# Antibody Fv mutations against a SUKH-4 family immunity protein

The target is a SUKH-4 family immunity protein from Micropruina sp.

Target sequence: MTDPTDAARVWGDPVRWPAGLVRDLGLTGRAAGVLVQVGLPDAAEPLFAAGPLRPVFSGPEAGAIQFGTDFGSRICVRPPDGEVVSVREDGGPIRRVNADLASFAEFLFRAASTLATFPQLDDDAIDRSVATLRQELLRIDSSAFADPDDWWALIFEQLRDGLL

Starting Fv, with heavy (HC) and light (LC) chains each numbered sequentially: VH: EVQLVESGGGLVQPGGSLRLSCAASGFLYSRQHSHWVRQAPGKGLEWVGALSRKGDPTYNSNLKSRFTISRDTSKNTVYLQMNSLRAEDTAVYYCARLVPLDFDFQLVYWGQGTLVTVSS VL: DIQMTQSPSSLSASVGDRVTITCRASESIGDDLSWYQQKPGKAPKLLIYNAKSLHSGVPSRFSGSGSGTDFTLTISSLQPEDFATYYCKQGDIDPITFGQGTKVEIK

All structures and binding outcomes here are computed, and none has been measured.

## The heavy-chain loops and CDR-L2

The first mutant, HC D102E / LC S53Y, lengthens a CDR-H3 acid and puts a ring in CDR-L2. The starting Fv is the reference, and without a reliable pose its contacts are unknown. The mutant comes out behind in the prediction and is equally hard to place.

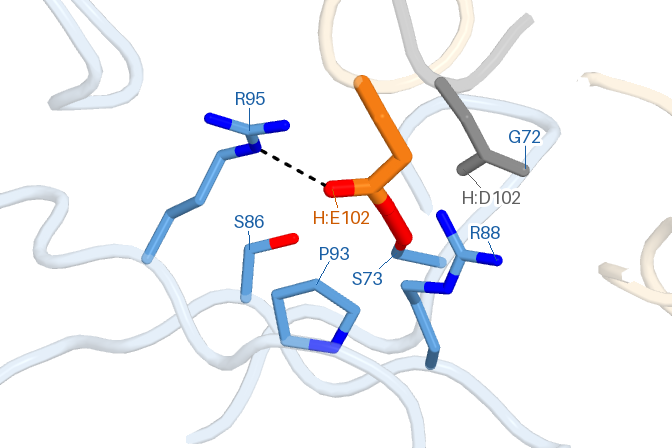
HC D102E, old side chain gray and new orange, with target residues including S73, R88 and R95 in blue. Each close-up shows one of several predicted models, with close polar atoms joined by dashes; only those that persist from model to model count as bonds in the text.

HC Y29D/R31Y/Y109A makes CDR-H1 more negative and removes a ring from CDR-H3. Predicted affinity is lower, with no dependable pose to explain why.

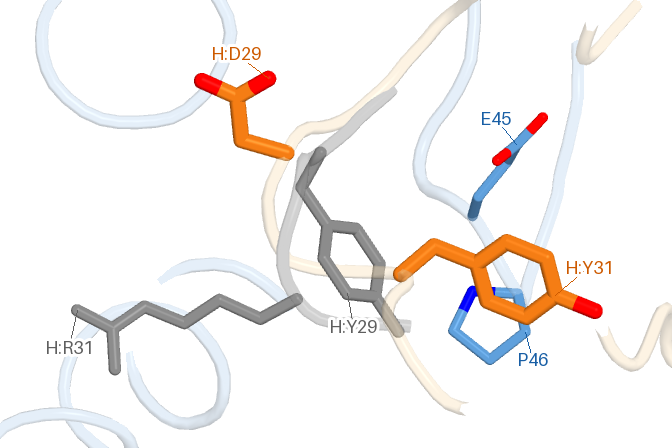
HC Y29D/R31Y with target E45 and P46, the old binder laid onto the new pose.

HC D102E/F105Y / LC S53G combines the longer acid with an added hydroxyl in CDR-H3 and a flexible glycine in CDR-L2. It underperforms the reference in silico, and its placement remains uncertain.

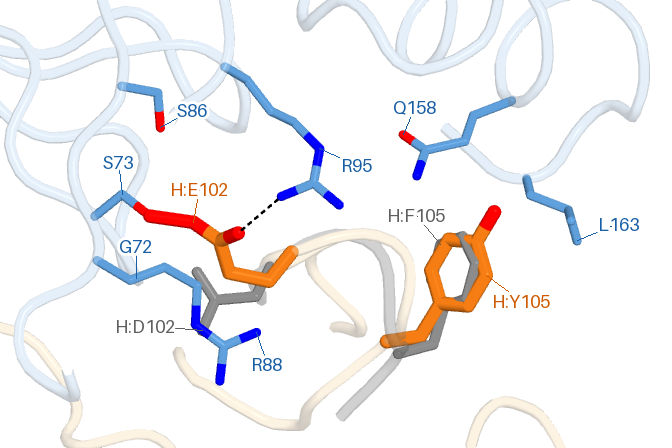
HC D102E/F105Y with target S73, R88, Q158 and L163.

HC F27K/R31F/R53N swaps aromatic and basic positions in CDR-H1 and removes a charge from CDR-H2. This mutant is expected to be a weaker binder, again without interpretable contacts.

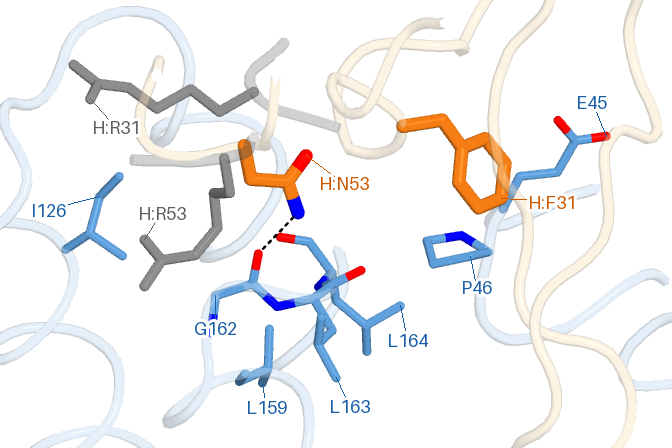
HC R31F/R53N with target P46, L159, G162 and L164.

## Around CDR-H3

HC P100R/F103V replaces a proline and an aromatic residue in CDR-H3, neither with known contacts. Predicted affinity is far higher, and the mutant becomes the reference. A well-defined pose appears, in which HC R100 lies against target I155 and L164 and hydrogen-bonds to Q158. HC V103 meets target R95 and L154, while its backbone also bonds to Q158. Arginine plausibly suits this patch by pairing a nonpolar stem with a polar tip, and losing proline may free the loop, but the two contributions are not separated.

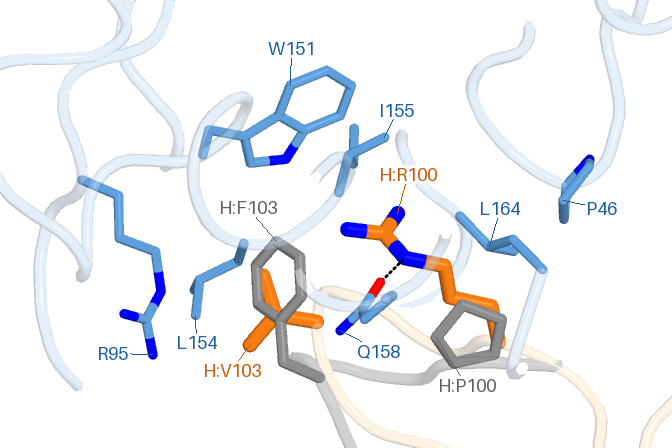
HC P100R/F103V with target R95, L154, I155, Q158 and L164.

Next is HC D102W / LC N50T. HC D102 forms a salt bridge with target R88, hydrogen-bonds to S73, touches G72 and pairs backbones with D70 despite their like charges. LC N50 grazes target R88. The mutant comes out behind in the prediction. HC W102 rests on target R88, G92, P93 and R95, and LC T50 makes no lasting contact. The pose shifts: LC Y49 gains a bond to target R88, but HC R53 and K54 lose bonds to the backbone of target R160, G162 and L164. The indole may be too bulky for the aspartate's polar niche.

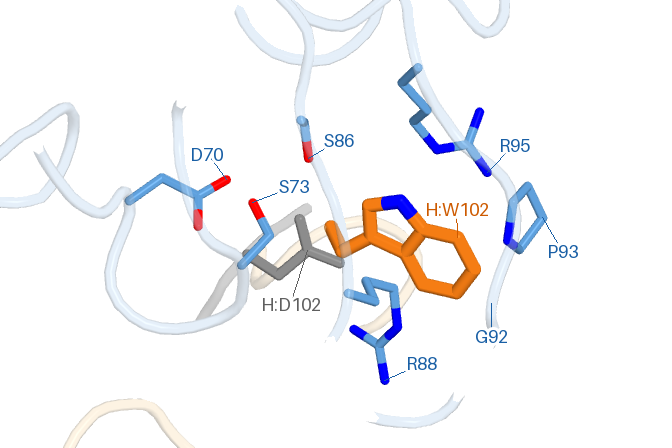
HC D102W with target R88, G92, P93 and R95.

HC L101N / LC N50Y changes a leucine that brushes target D70, F71 and G72, and the asparagine beside target R88. Predicted affinity is lower. HC N101 hydrogen-bonds to target G72 and S73, while LC Y50 finds no steady partner. Gains elsewhere include a salt bridge from HC R100 to target D70, but HC R53, K54 and D102 each lose a bond to the target backbone, which may cost more.

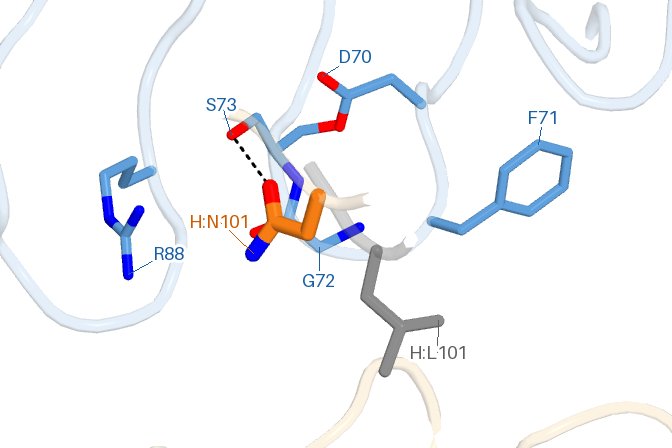
HC L101N with target D70, F71, G72 and S73.

## Around CDR-H1 and CDR-H2

HC L28G/K54Y/D102T alters all three heavy-chain loops. HC L28 skims target E45 and P119, HC K54 pairs with target D127 and bonds to the R160 backbone, and HC D102 holds target D70, S73 and R88. A far weaker binder is expected, and no reliable pose remains. Removing salt bridges on both sides of the site is a likely cause, though no single mutation can be blamed.

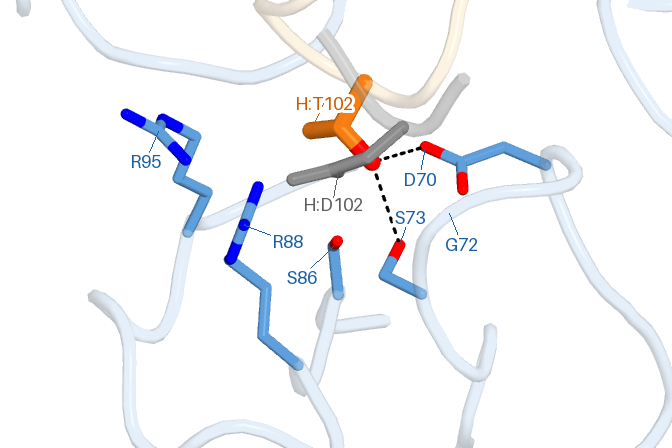
HC D102T with target D70, G72, S73 and R88.

HC Y29E replaces a tyrosine that leans on target L164 and bonds to its backbone. It outperforms the reference in silico and is carried forward. HC E29 only brushes target F118 and P119, so its own contacts do not explain the gain. The benefit may be indirect, as HC R53 gains a salt bridge with target D123 and HC K54 settles against that acid, although their bonds to target G162 and R160 are lost.

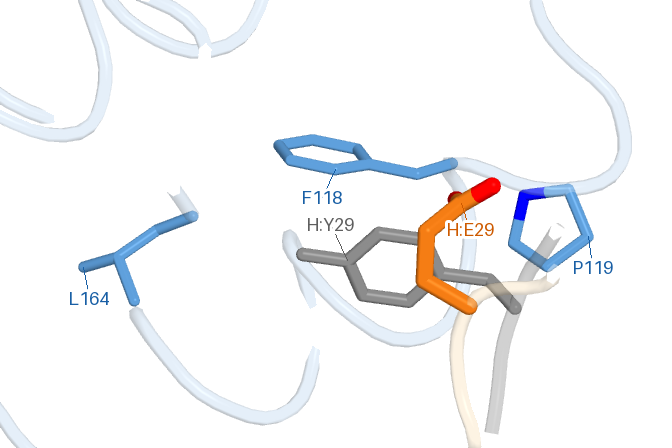
HC Y29E with target F118, P119 and L164.

## The light-chain edge

LC Y49R changes a framework tyrosine in faint contact with target G72 and R88. Predicted affinity is essentially unchanged, so the reference stays. LC R49 bonds to the backbone of target G72, but repulsion from nearby target R88 may cancel the benefit.

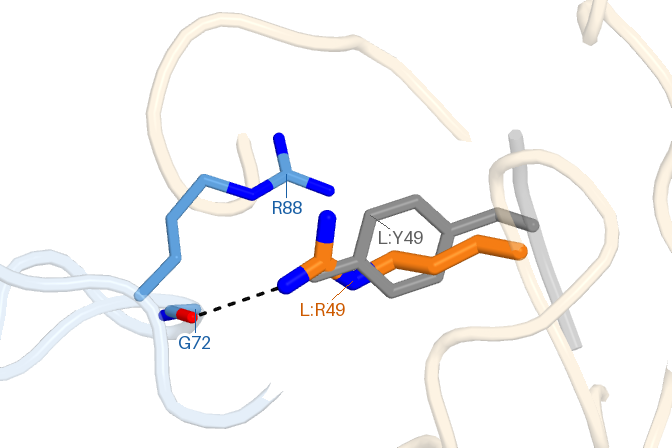
LC Y49R with target G72 and R88.

HC L101M / LC Y49R/S53L repeats that mutation in a new setting. In the reference, HC L101 rests on target F71, and LC S53 hydrogen-bonds to target R88 and D90. The mutant comes out ahead in the prediction, and all three mutations are kept. LC L53 lies against target R88 and D90, HC M101 skims target D70 to G72, and LC R49 bonds to target G72 without crowding R88. HC D102 loses its salt bridge, while HC R53 and K54 recover their bonds to target G162 and R160. That recovery and reduced repulsion may explain the combination's gain.

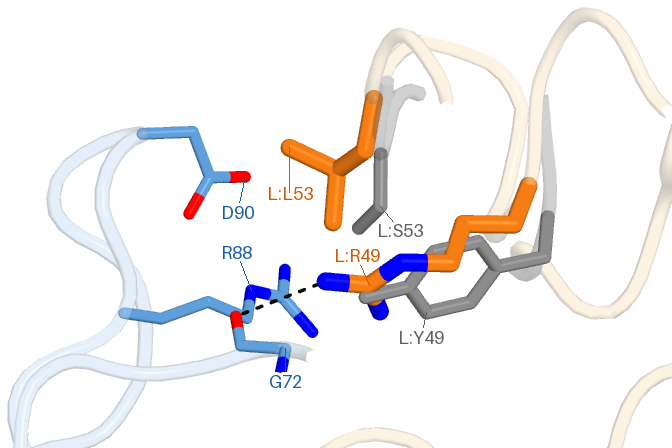
LC Y49R/S53L with target G72, R88 and D90.

## The target's C-terminal helix and tail

HC R100L replaces the arginine that spans target I155 and L164 and bonds to Q158. Predicted affinity is far lower, and the pose becomes uncertain. Nonpolar bulk alone seems insufficient here, as leucine lacks arginine's reach, charge and hydrogen bonding.

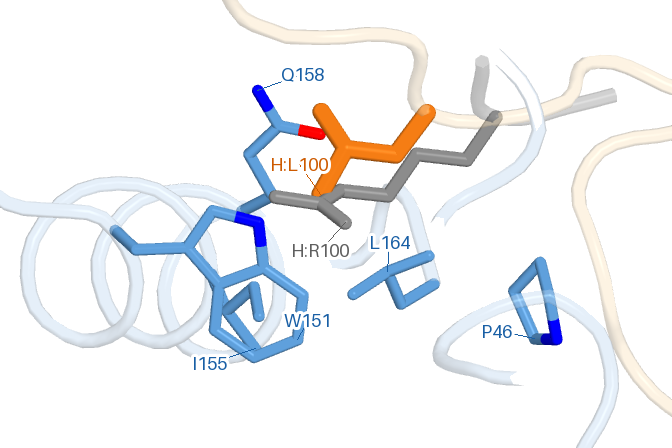
HC R100L with target I155, Q158 and L164.

In HC L28F/L98H / LC I93W, the old HC L28 grazes target E45 and P119, HC L98 has no stable target partner, and LC I93 touches target L163. The mutant is expected to be a stronger binder and becomes the reference. HC H98, HC H33 and LC W93 gather around target L163, with HC H98 also bonding to its backbone. HC R71 gains a salt bridge with target D123, while HC F28 makes no lasting contact. Better enclosure of target L163 is a plausible reason, though no mutation is tested alone.

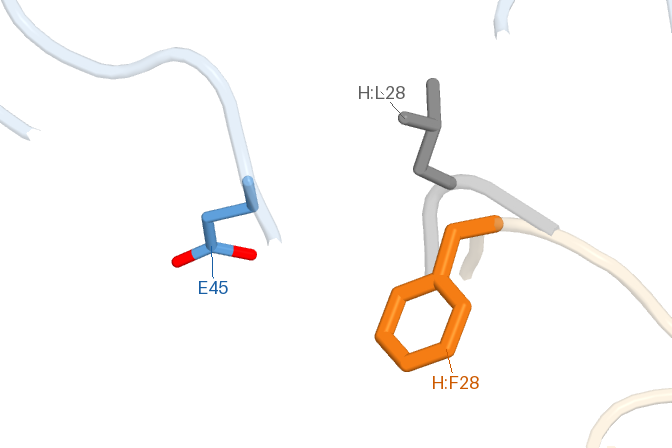
HC L28F with target E45.

HC R31S/R53S/F105D shortens three side chains. HC R31 pairs with target D123 and bonds to the F118 and L121 backbones. HC R53 bonds to the backbones of target L159, G162 and L164, and HC F105 covers target Q158, L163 and L164. The mutant falls far behind in the prediction and cannot be placed reliably. Serines probably cannot span those gaps, and aspartate suits leucines poorly, but each mutation's share is unknown.

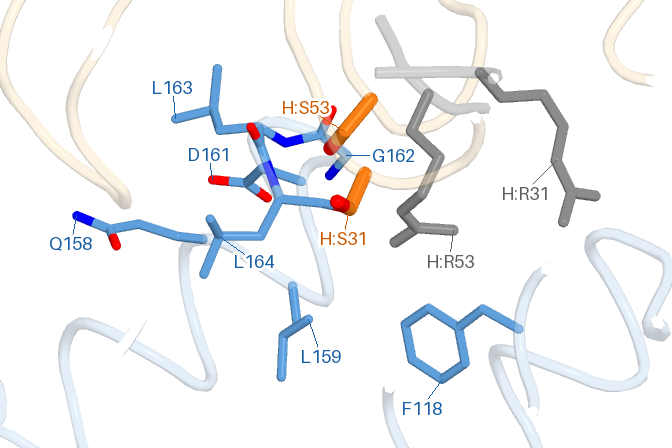
HC R31S/R53S laid onto the earlier design's pose, with target F118, L159, G162 and L164.

## The whole interface

The best design carries HC L28F/Y29E/L98H/P100R/L101M/F103V and LC Y49R/S53L/I93W. Its modelled interface is confident, and its predicted affinity is far higher than the starting Fv's.

Final sequence: VH: EVQLVESGGGLVQPGGSLRLSCAASGFFESRQHSHWVRQAPGKGLEWVGALSRKGDPTYNSNLKSRFTISRDTSKNTVYLQMNSLRAEDTAVYYCARHVRMDVDFQLVYWGQGTLVTVSS VL: DIQMTQSPSSLSASVGDRVTITCRASESIGDDLSWYQQKPGKAPKLLIRNAKLLHSGVPSRFSGSGSGTDFTLTISSLQPEDFATYYCKQGDWDPITFGQGTKVEIK

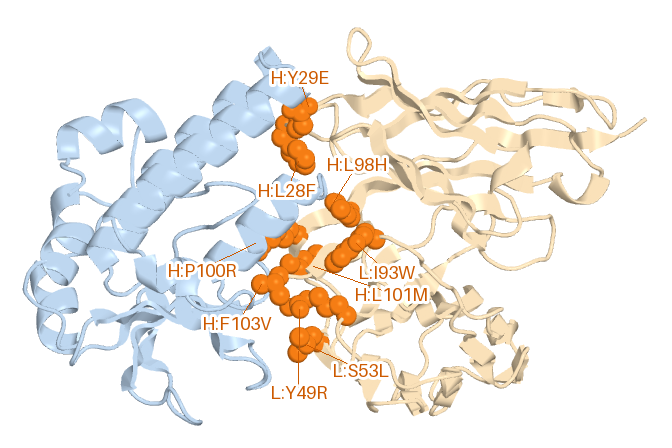
The whole final complex, target pale blue and binder pale orange, with side chains that differ from the start as orange spheres.

The predictions favor a binder that surrounds the target's C-terminal leucines and hydrogen-bonds to the nearby backbone. The clearest preference is for arginine at HC 100, reaching target Q158. Evidence from combined mutations supports a small hydrophobe at HC 103, rings at HC 105 and LC 93, and a hydrogen-bonding ring at HC 98.

Around this core, the models favor long basic side chains: HC R53 along the tail, and HC R31, K54 and R71 facing target D123 and D127. At the opposite edge, compact HC D102 bonds to target D70 and S73, while LC D31 and K52 complement target R88 and D90.

The predictions disfavor leucine at HC 100 and the combinations tried that replace HC R31, R53, K54, D102 or F105. Added local contacts do not ensure higher predicted affinity when the hold on the tail loosens.